# Substitutions in a minibinder against an archaeal CRM domain

The site on this CRM domain-containing protein, from a Euryarchaeota archaeon, mixes lysines and arginines with exposed aliphatic side chains and glycine-containing loops. A binder has to accommodate the charges and cover the nonpolar patches without stranding polar groups away from water.

Target: MVSKNLKREIQDLKITVRIGFNGIKESLLLEIIDQLKSRKMIKLKANKGVLDGPSRKTFWEDLAKRTDSKVINQIGNVAVFMKK

Starting 93-residue binder: SNYLSSYFGFDFPSKESARRSIDAMQEAIRGKASIDTARSRIISLLNELGVDPTPIINGFEDQIENEEDLYNALSDLRKIIAKEEGIEYEIEQ

Predicted starting complex, target first:
């Protein structure tokens, strides 16, 4: 059962990680890991042109695996990660 | 109580209403260079469907900054609707 508190928390999140054409560099991975040390959830956005439409889900799931994170929401160019 | 209501900030009266609204918004951005250019057409098409466009447009803020953001979001929401026809499911916390 999805709690109303979780839904509101996701809606209130601000984007704190942006992903550009430089892709997934080690500095991006370290930034995501570091943010999740002090935050339960983070919201990420891929800039225009970064994601290939057919592989958007794979992109987010790979990034989450590489940061020991879990994708709890992914719609469009935006995803929400939670610490495992 | 699902991703559709969380994303739009508003409960659609039915899955069919949500699907038609998504189709209308995707049509509104067809061939447009920017979300700002398409905005009045999105409002018009949603109004024709009897769907209040205000909470939908306001819910897009920093998540929808360009036409690609909107197109990709609508494509994913359409897939979510297709998966939910007949079954509602939970999200792990």
């Amino acid at each position: 059962m999805v709690s109303k508190n979780l839904k509101r928390e996701i809606q209130d999140l601000k984007i704190t990680v942006r992903i550009g054409f430089n892709g997934i560099k080690e500095s991006l991975l370290l930034e995501i890991i570091d943010q999740l040390k002090s935050r339960k959830m983070i919201k990420l956005k891929a800039n225009k042109g970064v994601l290939d439409g057919p592989s958007r889900k794979t992109f987010w799931e790979d990034l989450a695996k590489r940061t020991d994170s879990k994708v709890i929401n992914q719609i469009g160019n935006v995803a929400v990660f939670m610490k495992k | 109580s699902n991703y559709l209501s969380s994303y739009f900030g508003f409960d659609f009266p039915s899955k069919e209403s949500a699907r038609r609204s998504i189709d209308a918004m995707q049509e509104a951005i067809r061939g447009k260079a920017s979300i700002d250019t398409a905005r009045s057409r999105i409002i018009s098409l949603l109004n024709e469907l009897g769907v209040d466009p205000t909470p939908i447009i306001n819910g897009f803020e920093d998540q929808i900054e360009n036409e690609e953001d909107l197109y990709n979001a609508l494509s994913d929401l359409r897939k979510i609707i297709a998966k939910e026809e007949g079954i509602e499911y939970e999200i792990e916390q």

All structures here were computed, and every effect on binding is a judgement from a modelled interface, with nothing measured. Each mutant was built on the incumbent, the best design up to that point, and compared with it. Residues belong to the binder unless marked as the target's.

1. In terms of predicted binding, asparagine in place of Asp76 with serine in place of Glu92 was a large step backward. Asp76, in helix 4, had formed a salt bridge with target Arg56 and a hydrogen bond to the backbone of target Gly76, while Glu92 had no steady contact. The mutant could not be placed reliably, so the lost charge at 76 was only a suspect.

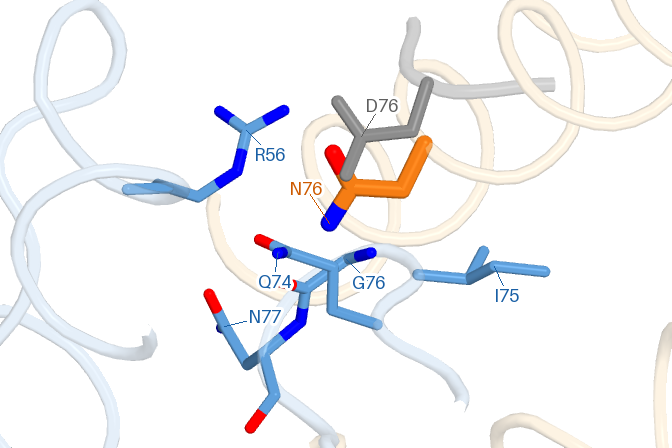
Asparagine in place of Asp76 near target Arg56 and Gly76, with the old side chain gray, the new one orange and target residues blue. Only one of the repeated predictions is pictured each time, with dashes for its possible hydrogen bonds; some don't hold up in repeat predictions, and the text doesn't count them.

2. Glutamine in place of Tyr7 and proline in place of Leu77 rendered the binder far less potent in the prediction. Both original residues had rested against target Ile75, and no trustworthy complex emerged. Proline lacks a backbone NH and may have disrupted helix 4.

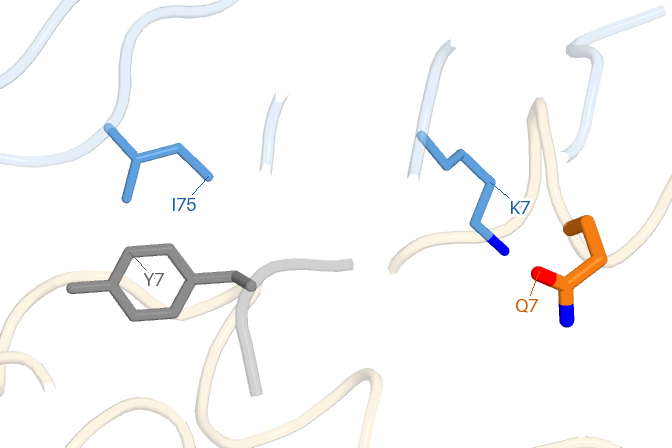
Glutamine in place of Tyr7, with target Lys7 and Ile75.

3. With glutamate in place of Gln63, aspartate in place of Glu68 and isoleucine in place of Leu77, the modelled hold on the target loosened. The binder shifted, and Glu63 gained a salt bridge to target Lys43. However, the shorter Asp68 lost the hydrogen bond to the backbone of target Gly49, and Ile77 lost contact with target Ile75. Those losses may have outweighed the gain.

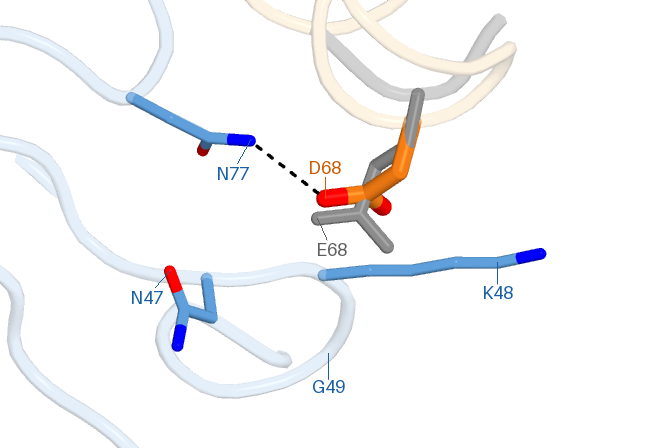
Aspartate in place of Glu68, with target Lys48, Gly49 and Asn77.

4. For predicted binding, tyrosine in place of Asp69 with aspartate in place of Gln93 was highly detrimental. Asp69, in helix 4, had paired with target Lys45 and hydrogen-bonded to target Asn77, whereas Gln93 had no regular partner. No dependable pose resulted, plausibly because a bulky neutral ring could not replace that small carboxylate.

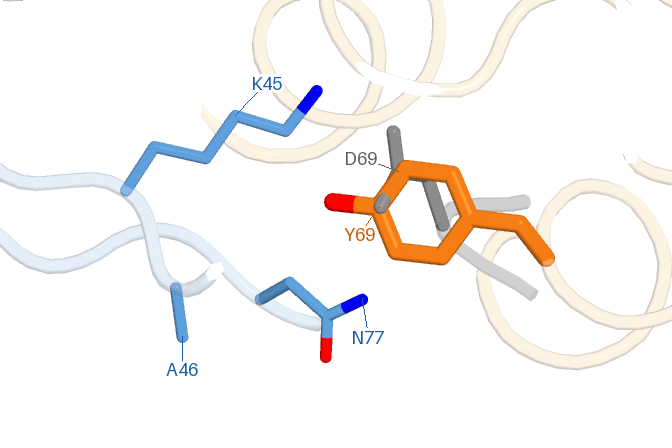
Tyrosine in place of Asp69, with target Lys45 and Asn77.

5. Introducing glutamate in place of Asn2 and tyrosine in place of Asn72 left predicted affinity about where it was. Position 2 still only grazed the target. Tyr72 lay against target Arg56 and Gly76 but gave up the asparagine's hydrogen bonds, and the shifted pose lost the Asp76 salt bridge. Ring packing may have compensated, but the incumbent stayed.

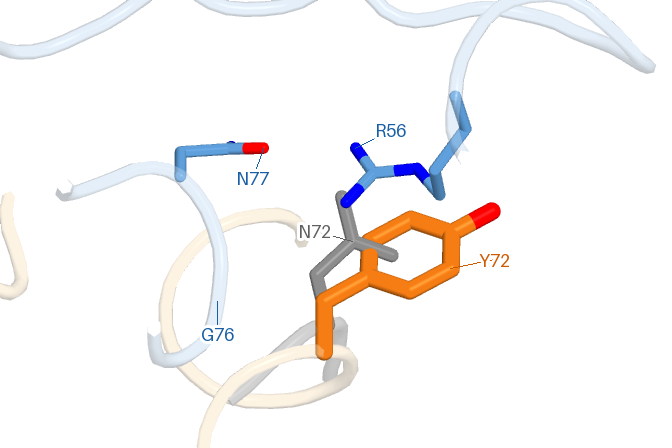
Tyrosine in place of Asn72, with target Arg56, Gly76 and Asn77.

6. Tryptophan in place of Asp62 with methionine in place of Ile80 came out as probably looser in the model. Asp62, in helix 3, had touched target Ile15 and made a backbone hydrogen bond with target Lys45. Trp62 and Met80 merely brushed the target, so the added bulk bought little. The binder moved, Gln63 took over the backbone bond, Asn72 lost a hydrogen bond to target Arg56, and Glu68 approached the like charge of target Asp52.

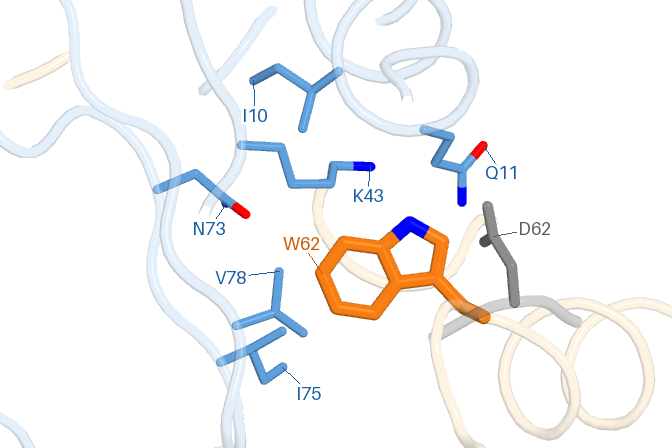
Tryptophan in place of Asp62, with target Lys43, Ile75 and Val78.

7. In terms of computed binding, leucine in place of Ser1 with lysine in place of Ala73 was a major setback. Both originals had made only glancing contact, Ala73 with target Ile75 and Gly76. The mutant had no credible pose to inspect, though a long cation may have fitted poorly against this basic surface.

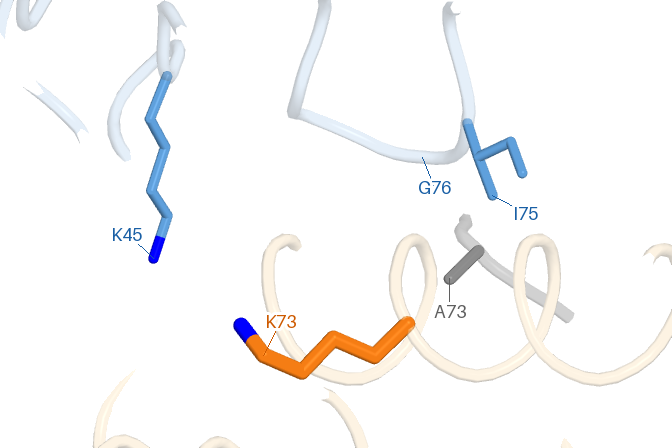
Lysine in place of Ala73, with target Lys45, Ile75 and Gly76.

8. Lysine in place of Ser6 and serine in place of Asp62 made the binder less potent, as modelled. Lys6, in the N-terminal loop, still leaned on target Lys7 but lost the backbone hydrogen bond to target Gln11, and Ser62 had no lasting contact. Both substitutions also made the binder more positive, which probably suited this site poorly.

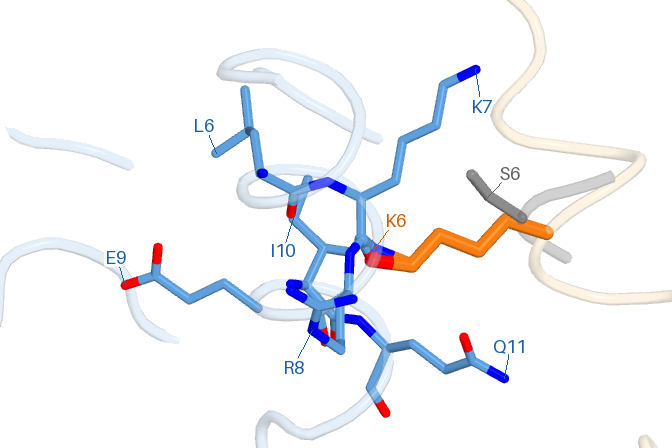
Lysine in place of Ser6, with target Lys7 and Gln11.

9. With methionine in place of Gln63, valine in place of Glu67 and serine in place of Asn72, the predicted grip loosened sharply. The originals had supplied packing on target Val78, a salt bridge to target Lys48 and hydrogen bonds to target Arg56 and Asn77, respectively. The new pose was too uncertain to apportion blame.

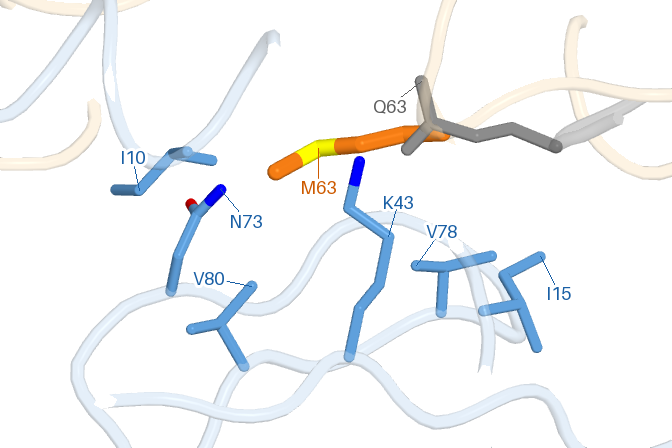
Methionine in place of Gln63, with target Lys43 and Val78.

10. For predicted binding, glutamate in place of Tyr7 with phenylalanine in place of Asn72 was beneficial. Phe72 traded hydrogen bonds for packing across target Gly53, Arg56, Gly76 and Asn77, where the glycines plausibly let a flat ring lie close. Glu7 only skimmed the target, but the pose shifted, bringing Phe8 onto target Ile75 and giving Ser5 a backbone hydrogen bond to target Gln11. Neither substitution was tested alone, and both passed into the new incumbent.

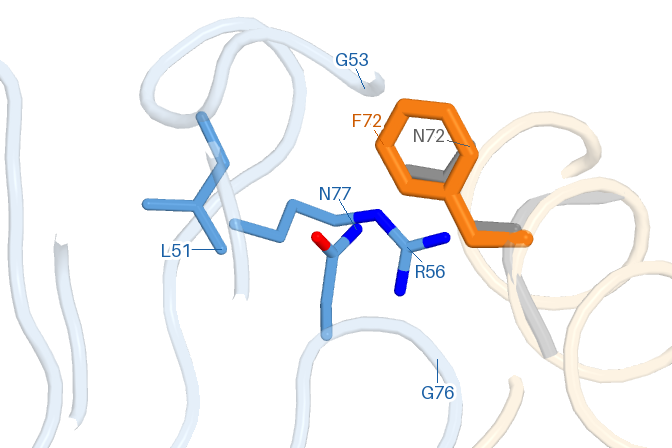
Phenylalanine in place of Asn72, with target Gly53, Arg56, Gly76 and Asn77.

11. Introducing aspartate in place of Glu27, leucine in place of Gly59 and glutamate in place of Gln63 raised predicted affinity. Position 27 stayed off the interface, and Leu59 just reached target Ile75. Glu63 turned a hydrogen bond with target Lys43 into a salt bridge, kept its packing on target Val78 and added a backbone hydrogen bond with target Lys45. As the binder resettled, Glu65 packed against that same lysine, while Asp62 lost its contacts and Ser5 its hydrogen bond. The charge pair was a plausible contributor, although it had not rescued mutant 3. All three substitutions were carried forward.

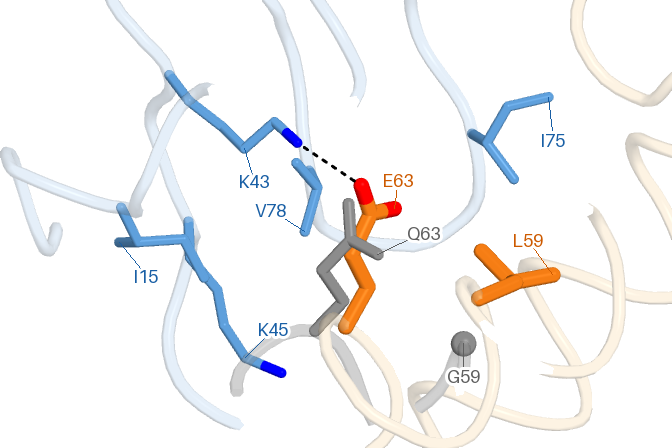
Glutamate in place of Gln63 and leucine in place of Gly59, with target Lys43, Lys45, Ile75 and Val78.

12. Threonine in place of Glu7, isoleucine in place of Glu63 and glutamate in place of Asp69 were together predicted to bind far more loosely. In the incumbent, Glu7 had come to rest on target Lys7, with hydrogen bonds to target Gln11 and Asn73. No reliable complex was found. Isoleucine removed the charge facing target Lys43, and the longer Glu69 may have fitted poorly at target Lys45 and Asn77.

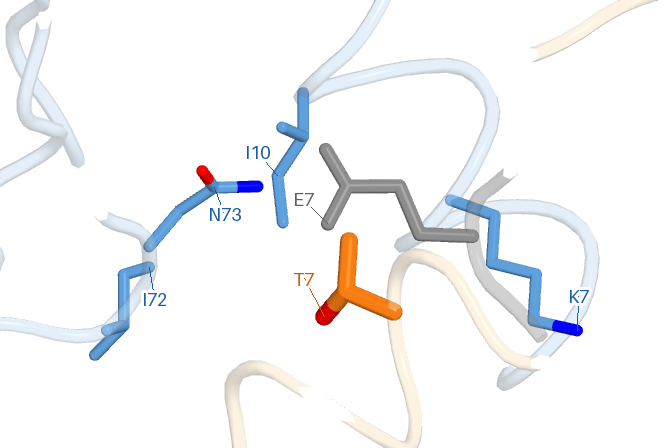
Threonine in place of Glu7, with target Lys7 and Asn73.

13. In terms of modelled binding, arginine in place of Leu4 with threonine in place of Asp76 was a long step backward. Leu4 had lightly touched target Leu6, Ile10 and Ile72, unpromising neighbours for arginine, and threonine could not replace the salt bridge to target Arg56. With the pose unresolved, either could have been responsible.

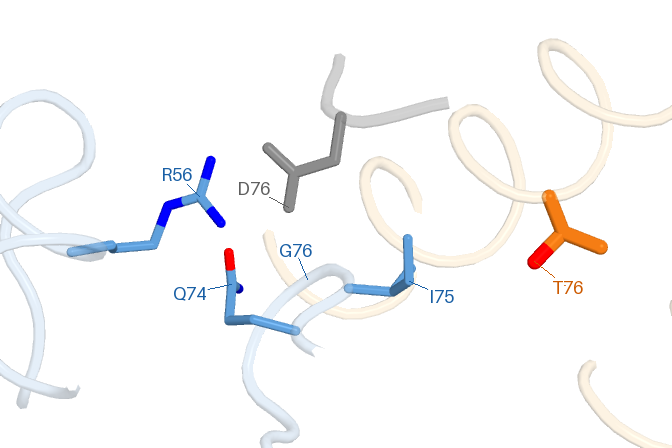
Threonine in place of Asp76, with target Arg56 and Gly76.

14. Aspartate in place of Glu65, glutamine in place of Glu68 and serine in place of Ala73 rendered the binder less potent by computation. Asp65, in the loop before helix 4, kept the salt bridge to target Lys45 but lost the one to target Arg18, presumably for lack of reach. Gln68 kept its hydrogen bonds and added one to the backbone of target Leu51, but left target Lys48. Ser73 changed little, while Glu7 lost its bond to target Asn73.

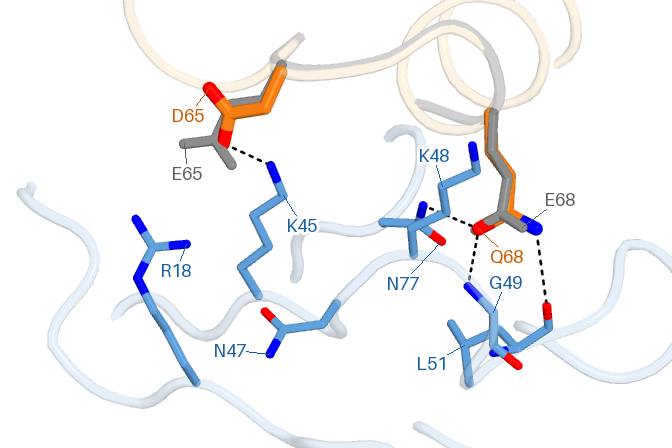
Glutamine in place of Glu68 and aspartate in place of Glu65, with target Arg18, Lys45, Lys48 and Leu51.

15. With tyrosine in place of Phe8 and leucine in place of Asn66, the computed hold weakened greatly. These loop residues had sat against target Ile75 and Lys48, respectively. The mutant yielded no convincing pose, and the old contacts did not explain so large a drop.

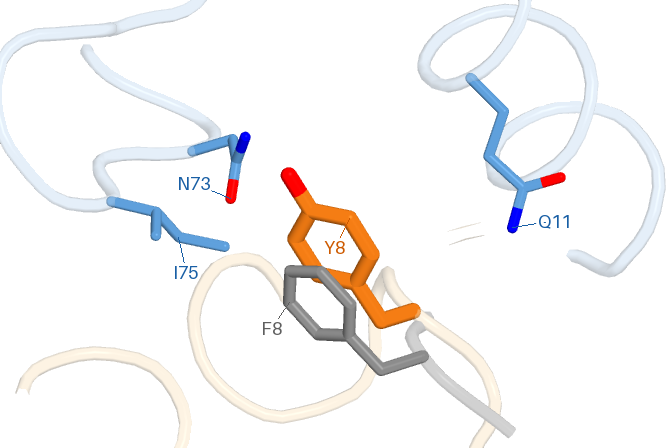
Tyrosine in place of Phe8, with target Gln11, Asn73 and Ile75.

16. For predicted binding, threonine in place of Glu7 with leucine in place of Phe72 was neutral, and the incumbent stayed. Thr7 retained only target Asn73 as a partner, Leu72 still covered target Arg56 and Gly76, and Tyr3 gained contact with target Val71. A ring at 72 therefore seemed dispensable, and the trouble in mutant 12 more likely lay at 63 or 69.

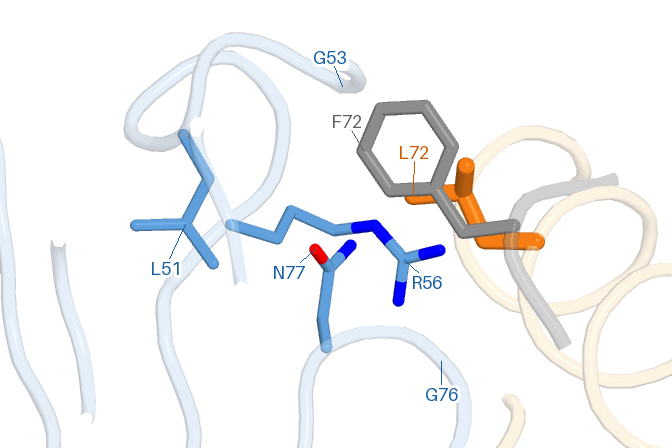
Leucine in place of Phe72, with target Gly53, Arg56, Gly76 and Asn77.

17. Introducing histidine in place of Tyr3, lysine in place of Glu63 and proline in place of Glu68 lowered predicted affinity steeply. Tyr3 had packed against target Asn73, Lys63 reversed the charge facing target Lys43, and proline removed the side chain that had bonded to target Gly49 and Asn77. Any of these could have contributed, and the model offered no firm pose.

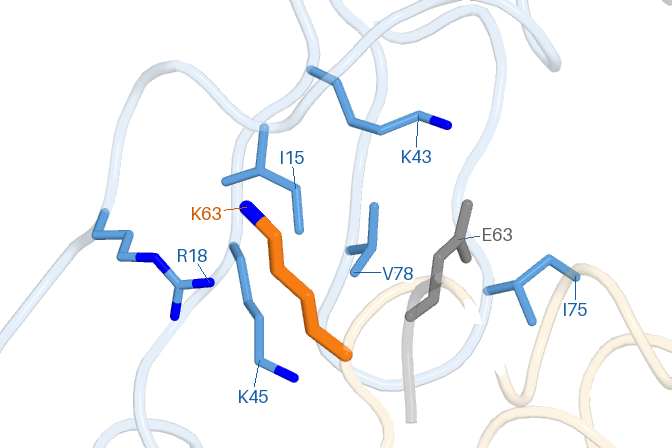
Lysine in place of Glu63, with target Lys43, Lys45 and Val78.

18. Methionine in place of Leu4 with serine in place of Asp69 was predicted to be much looser. The first was a mild change at a marginal contact, while the second removed the carboxylate serving target Lys45 and Asn77. Again no pose could be trusted. All three replacements for Asp69 had fared very badly, suggesting that both charge and length mattered, although none was made alone.

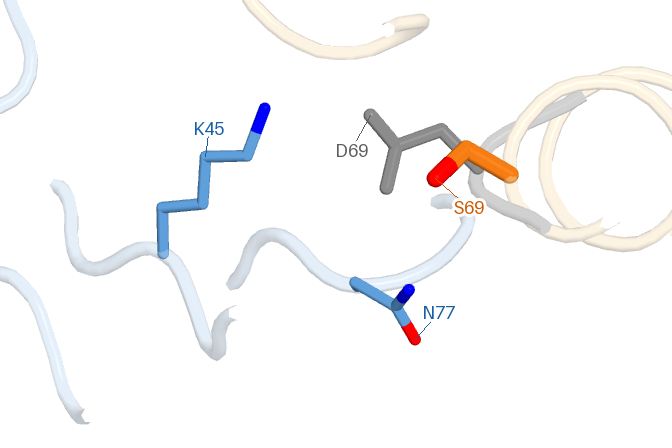
Serine in place of Asp69, with target Lys45 and Asn77.

The best design overall was mutant 11, carrying Glu7, Asp27, Leu59, Glu63 and Phe72. Its interface was modelled with confidence, and it was predicted to bind far better than the starting design.

Final binder: SNYLSSEFGFDFPSKESARRSIDAMQDAIRGKASIDTARSRIISLLNELGVDPTPIINLFEDEIENEEDLYFALSDLRKIIAKEEGIEYEIEQ

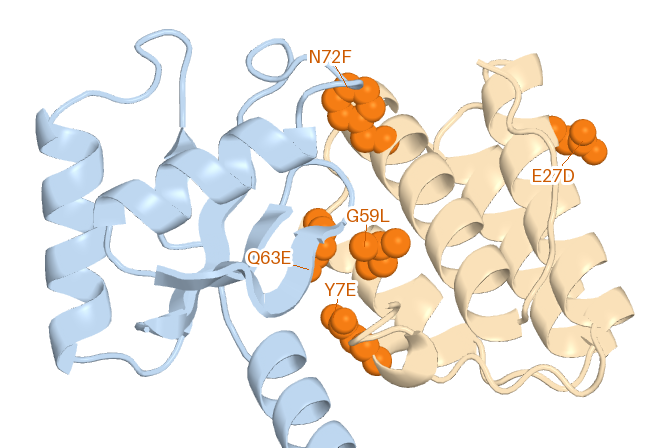
The final complex, with the target pale blue, the binder pale orange and side chains that differ from the start as orange spheres.

The predictions favored carboxylates of the right reach along the target's basic face: Glu63 for target Lys43, Glu65 for target Arg18 and Lys45, Glu68 for target Lys48, Gly49 and Asn77, Asp69 for target Lys45 and Asn77, and Asp76 for target Arg56. They also favored nonpolar cover, with phenylalanine or leucine at 72 over target Arg56 and Gly76, and Phe8 on target Ile75. Position 7 accepted glutamate or threonine, both hydrogen-bonding to target Asn73.

Since substitutions always came in groups, the cautions are inferences. The predictions argued against neutralizing or reversing those acids, shortening Glu65 or Glu68, lengthening Asp69, adding lysine or arginine at the interface, and putting proline in helix 4.